Q: What is the target, and where is the site?

A: It is the Clostridium protein YjcQ, possibly just one domain of it. The site is a largely helical surface with neighbouring strands and loops.

Q: The target sequence is: MGVSLLPLENDLLRLKILWELYQSLFNVCYYGEIQTQRYKIESDNISNVLAALYYLDNKGYINVRNTKEKDVLIIYIRSRGIDEIEDRWKRGNMLLFGSAYNNILVREVNNENSKD

The starting binder, a nanobody, is: QVQLVESGGGLVQAGGSLRLSCAVSGRTSDISRMGWFRQAPGKEREFVAGIGWILGTSYVADSAKGRFTISRDNAKNSVYLQMDSLKPEDTALYYCAALGLGVPGNVRDPKDYSYWGQGTQVTVSS

The predicted pose of the binder on its target:
Amino acid sequence: MGVSLLPLENDLLRLKILWELYQSLFNVCYYGEIQTQRYKIESDNISNVLAALYYLDNKGYINVRNTKEKDVLIIYIRSRGIDEIEDRWKRGNMLLFGSAYNNILVREVNNENSKD
Amino acid sequence: QVQLVESGGGLVQAGGSLRLSCAVSGRTSDISRMGWFRQAPGKEREFVAGIGWILGTSYVADSAKGRFTISRDNAKNSVYLQMDSLKPEDTALYYCAALGLGVPGNVRDPKDYSYWGQGTQVTVSS
Repeated sequence: MGVSLLPLENDLLRLKILWELYQSLFNVCYYGEIQTQRYKIESDNISNVLAALYYLDNKGYINVRNTKEKDVLIIYIRSRGIDEIEDRWKRGNMLLFGSAYNNILVREVNNENSKD
Repeated sequence: QVQLVESGGGLVQAGGSLRLSCAVSGRTSDISRMGWFRQAPGKEREFVAGIGWILGTSYVADSAKGRFTISRDNAKNSVYLQMDSLKPEDTALYYCAALGLGVPGNVRDPKDYSYWGQGTQVTVSS
């Protein structure tokens, strides 16, 4: 498989990242600690994850800062990112995007699992 | 759907270590977060640790901070709970669980998780 994702897959990856950071707001005891949370990016798809992170950062949805450790970033969601996730959830767009993404991946997995 | 299979439980002496594994299969694209929960006899199921599916954002319950580490192996679609400095009060049935994409709620609340494994027993003796 190539390194590049299709445009729909890129949008879904960005949404998944934003959702994950949004959910982290409800798991910290002190909001200020979110702004110093460190993430070691370990993915078979690391270049696409990094591209999505910098895209979201350029849009002002998140903040991404490098650290001294390779592949370790400080990442936190900003109010524009929170608004985007909540707007999409309210309109059901989160489920719609998830369904489109699931249809692509489910078809590939089911084809491999159900081969005779 | 998503299938979760835990392994790695067993009997260990206090101060010892165990590593629990959760193999994830099926429609993994639906997952936003994985969690480890535990249930001791006569108690309610409680959160132990959680990890985000894409970034690996991890959180550990206060009772396990400094002793337990959750991690994910990208290549194997597996989630691990490294349990160090084990205490008798850690004795419980440990469950792996998955939280679906776009499901709002408290990531520490077992009622919000859609998929569950069968559980693996951890017993810590004095």

How should I read the results?

A: All structures and binding effects here are computed, not measured. Numbering runs sequentially along each chain, and each step's swaps are made on the current lead, the best design so far.

Q: Would S32K with P104V bind the target more firmly than the starting design?

A: No, far less firmly, the predictions say. Binder Ser32 in CDR1 grazes target Trp19 and Gln23, while Pro104 in CDR3 rests on target Trp89. The variant has no reliable pose, so neither swap can be singled out.

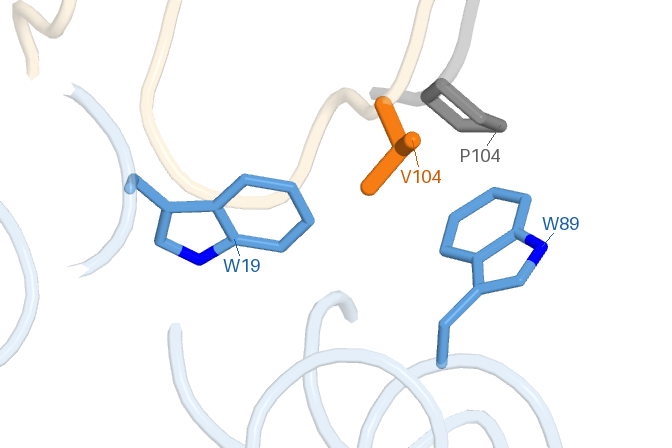
P104V beside target Trp19 and Trp89, with the old side chain gray, the new one orange and target residues blue. Dashes in these pictures mark polar contacts in a single prediction; the text follows the consensus of the predictions, so the two can differ.

Q: Briefly: I54N with Y59H, and binding?

A: Predicted to impair it severely. In CDR2, Ile54 packs against target Leu13, Lys16 and Ile17, and Tyr59 against target Asn27 and Val28. No convincing pose emerges; polar asparagine may suit that greasy first patch poorly.

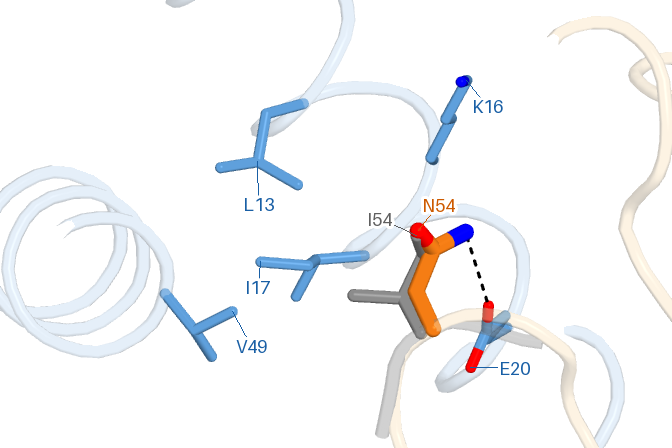
I54N with target Leu13, Lys16, Ile17 and Glu20.

Q: Is N106S with V107L an upgrade or a downgrade?

A: Neither; a predicted sideways move. CDR3 position 106 brushes target Asn27 either way. The pose shifts, and Leu107 only skims target Gln23 and Asn27, where valine packed.

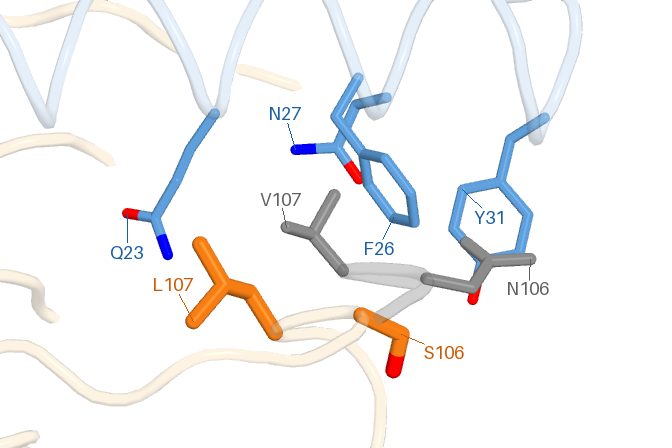
V107L and N106S near target Gln23 and Asn27.

Q: How would S29F with G52K change the interaction?

A: It would likely weaken it greatly. Binder Ser29 hydrogen-bonds to target Lys16 and Asn102, and Gly52 lies at the edge of target Glu20. Both replacements add bulk, perhaps too much, and the placement becomes uncertain.

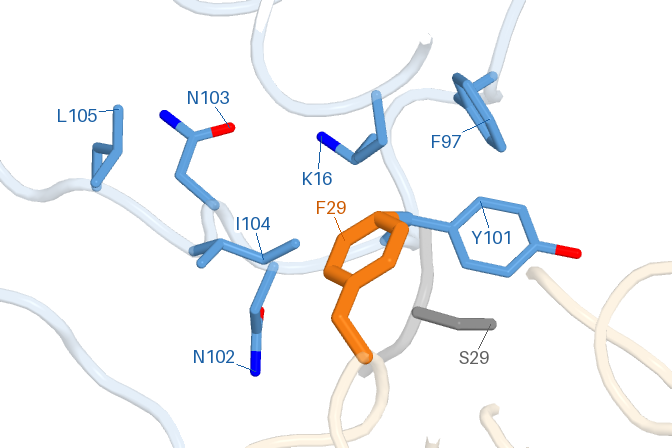
S29F near target Lys16, Tyr101 and Asn102.

Q: Would you expect G52K with L101Q to destabilise the complex?

A: Yes, severely, with no dependable pose predicted. Binder Leu101 in CDR3 lies against target Lys16 and Trp19, and glutamine is more polar. G52K recurs, making it suspect despite the nearby acidic target Glu20.

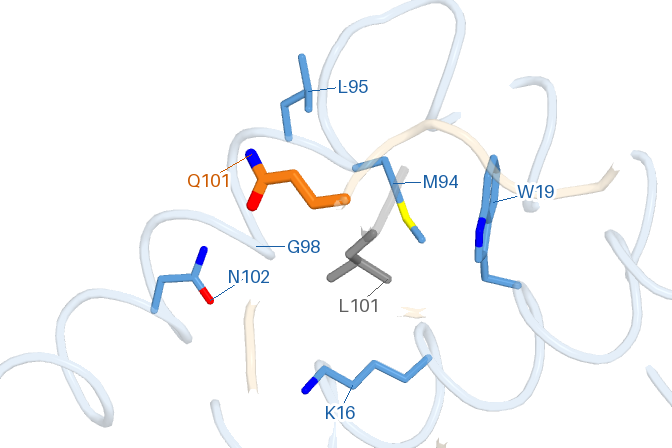
L101Q overlaid on the earlier pose, near target Lys16 and Trp19.

Q: Is R27Y with S32F expected to keep, gain or lose binding?

A: Likely to keep it, without displacing the current lead. Binder Tyr27 loses arginine's faint touch on target Asn102, while Phe32 packs against target Lys16, Trp19 and Phe97. The pose shifts, and the added packing brings no net benefit.

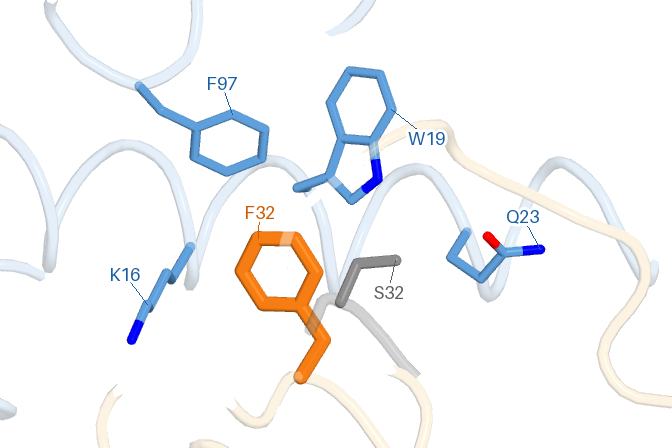
S32F with target Lys16, Trp19 and Phe97.

Q: Does S32V with N106S hold the target more firmly?

A: Yes, more firmly in the model, and this becomes the current lead. Binder Val32 packs on target Trp19, which serine only grazed, while Ser106 makes no lasting contact. A compact nonpolar group against the indole ring plausibly helps, though neither swap is tested alone.

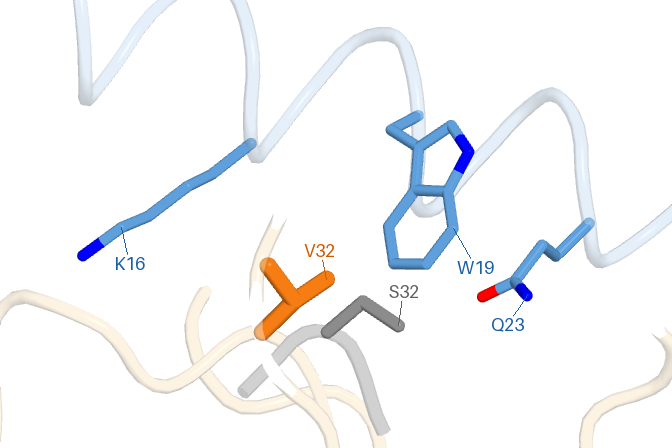
S32V with target Lys16, Trp19 and Gln23.

Q: What do I54K and L55W do to binding?

A: They are predicted to impair it badly. Binder Ile54 and Leu55 cover a largely hydrophobic patch including target Ile17, Leu21, Val49 and Ile75. Burying a charge or fitting a large ring there could be costly, and no credible pose remains.

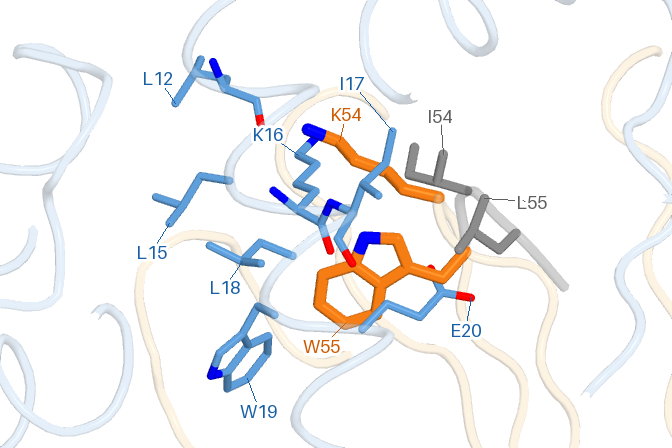
L55W and I54K overlaid on the earlier pose, near target Lys16, Ile17 and Glu20.

Q: Upgrade or downgrade for D30L with V32K?

A: A steep predicted downgrade, with the pose unresolved. Binder Asp30 barely reaches target Lys16, and Val32 sits on target Trp19. Lysine at 32 again accompanies a large drop, perhaps through repulsion from target Lys16.

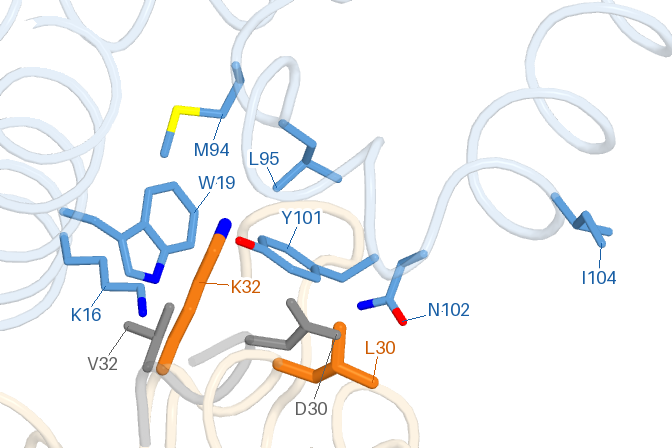
V32K and D30L near target Lys16 and Trp19.

Q: How would I54V with T57S affect the interaction?

A: It is expected to strengthen it, and both swaps join the current lead. Binder Val54 keeps all of isoleucine's partners. Ser57 retains threonine's contact with target Tyr39 and backbone bond to target Glu20, and its hydroxyl bonds to target Glu20 and Ser24. Binder Ile31 gains a backbone bond to target Lys16. Smaller side chains may let the loop settle better.

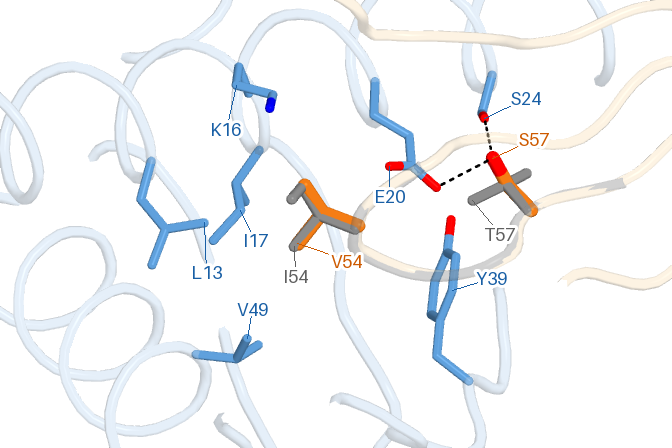
I54V and T57S with target Ile17, Glu20, Ser24 and Tyr39.

Q: Would I31R with V54P destabilise the complex?

A: Yes, probably by a wide margin, leaving no trustworthy pose. The backbones of binder Ile31 and Val54 bond to target Lys16 and Glu20 respectively. Proline lacks an amide hydrogen, and arginine brings positive charge near that lysine; either could interfere.

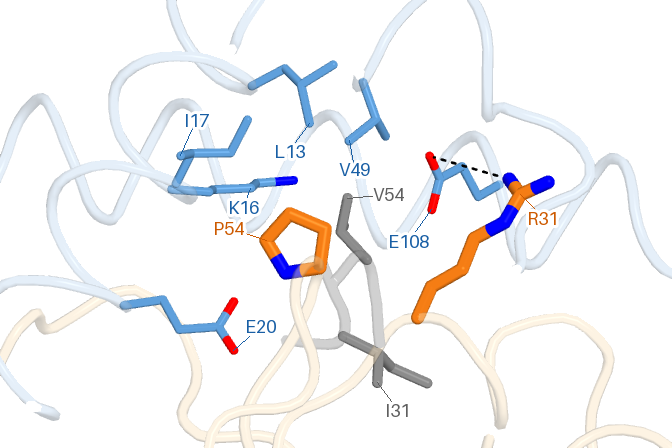
V54P and I31R near target Lys16, Ile17 and Glu20.

Q: Should L55Y with G100K keep, gain or lose binding?

A: Likely to lose a great deal. Binder Leu55 nestles among target Ile17, Leu21, Tyr39 and Ile75, while Gly100 in CDR3 has no stable contact. Tyrosine may fit poorly, but without a settled pose that is conjecture.

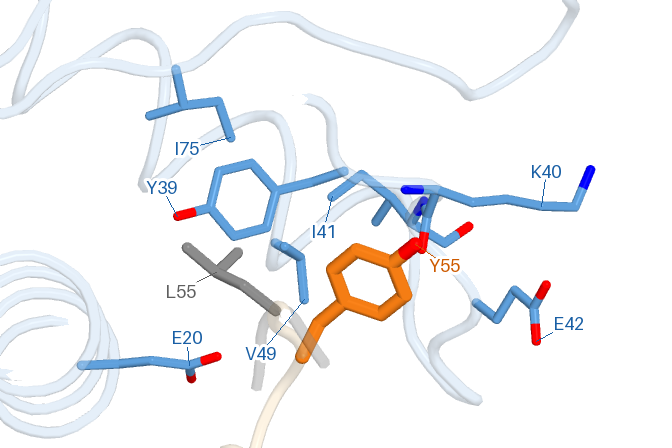
L55Y overlaid on the earlier pose, near target Glu20, Tyr39 and Ile75.

Q: Does P104G with G105V leave the target bound more firmly?

A: Yes, by prediction, making this the current lead. Binder Gly104 gives up proline's packing on target Trp89 but bonds through its backbone to target Trp19. Val105 packs on target Tyr22 and Trp89, where glycine only brushed target Gln23 and Asn27. Binder Gly102 gains a backbone bond to target Trp89. Flexibility and a relocated nonpolar side chain may work together.

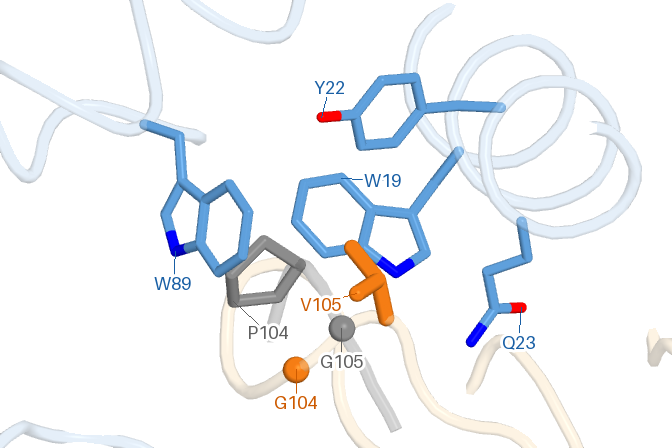
G105V and P104G with target Trp19, Tyr22 and Trp89.

Q: Briefly: L55N with G102V?

A: Predicted to impair binding sharply, with no clear pose. Asparagine puts a polar group in binder Leu55's hydrophobic pocket, and valine may distort the backbone that binder Gly102 offers target Trp89.

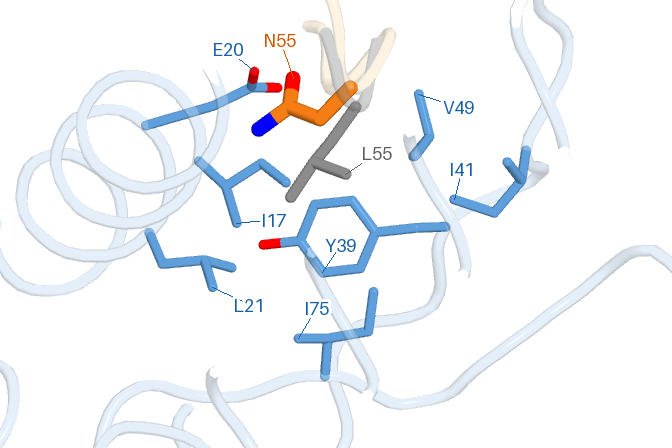
L55N overlaid on the earlier pose, near target Ile17, Leu21 and Tyr39.

Q: Is L55M with L101G an upgrade or a downgrade?

A: A large computed downgrade. The pose shifts, and binder Met55 trades target Leu21 and Ile75 for Ile41 and Leu53. Gly101 loses leucine's packing on target Leu15 and Trp19. Binder Val32 also leaves target Trp19, and binder Gly102 loses its bond to target Trp89, suggesting a loosened hold on both tryptophans.

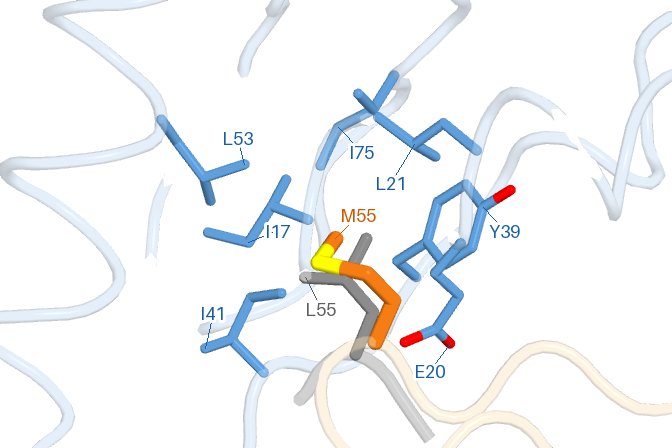
L55M with target Ile17, Leu21, Ile41 and Leu53.

Q: How would S57E with Y115K change the interaction?

A: It would likely weaken it. Binder Glu57 bonds to target Ser24 and still touches Tyr39, but serine's bonds to target Glu20 vanish, as does binder Gly56's. Repulsion between the glutamates is a plausible cause. CDR3 position 115 has no persistent contact either way.

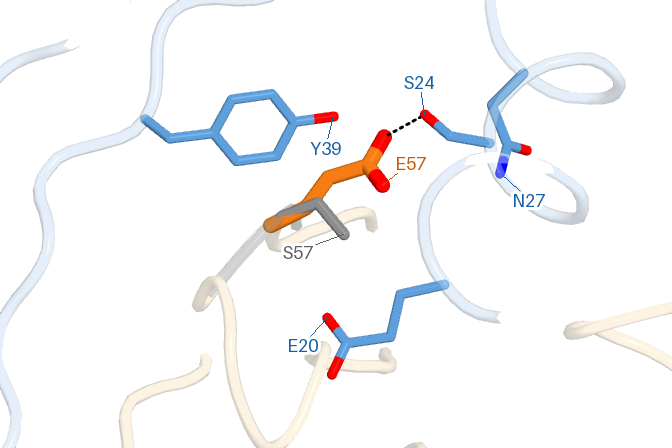
S57E with target Glu20, Ser24 and Tyr39.

Q: Which design is best overall?

A: The one carrying S32V, I54V, T57S, P104G, G105V and N106S, with a confidently modelled interface and far better predicted binding than the start.

Its sequence is: QVQLVESGGGLVQAGGSLRLSCAVSGRTSDIVRMGWFRQAPGKEREFVAGIGWVLGSSYVADSAKGRFTISRDNAKNSVYLQMDSLKPEDTALYYCAALGLGVGVSVRDPKDYSYWGQGTQVTVSS

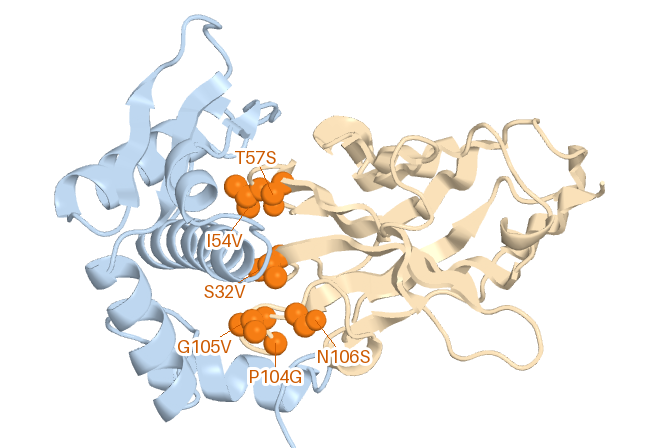
The whole final complex, with the target pale blue, the binder pale orange and changed side chains as orange spheres.

Q: What does this target want from a binder?

A: The predictions favor a CDR2 that surrounds target Glu20 with backbone hydrogen bonds from positions 54 to 57, plus a small hydroxyl at 57. Binder valine 54 and leucine 55 suit the hydrophobic patch around target Ile17, and CDR1 backbones at 29 and 31 hold target Lys16.

They also favor aliphatic side chains on the target's aromatics: binder Val32 and Leu101 on Trp19, and binder Val105 on Tyr22 and Trp89, with binder glycines 102 and 104 supplying backbone bonds.

They disfavor lysine at binder positions 32 and 52, an acid at 57, polar residues or proline at 54, and every replacement tried for Leu55 or Leu101. Since the swaps come in pairs, each single-position preference is an inference.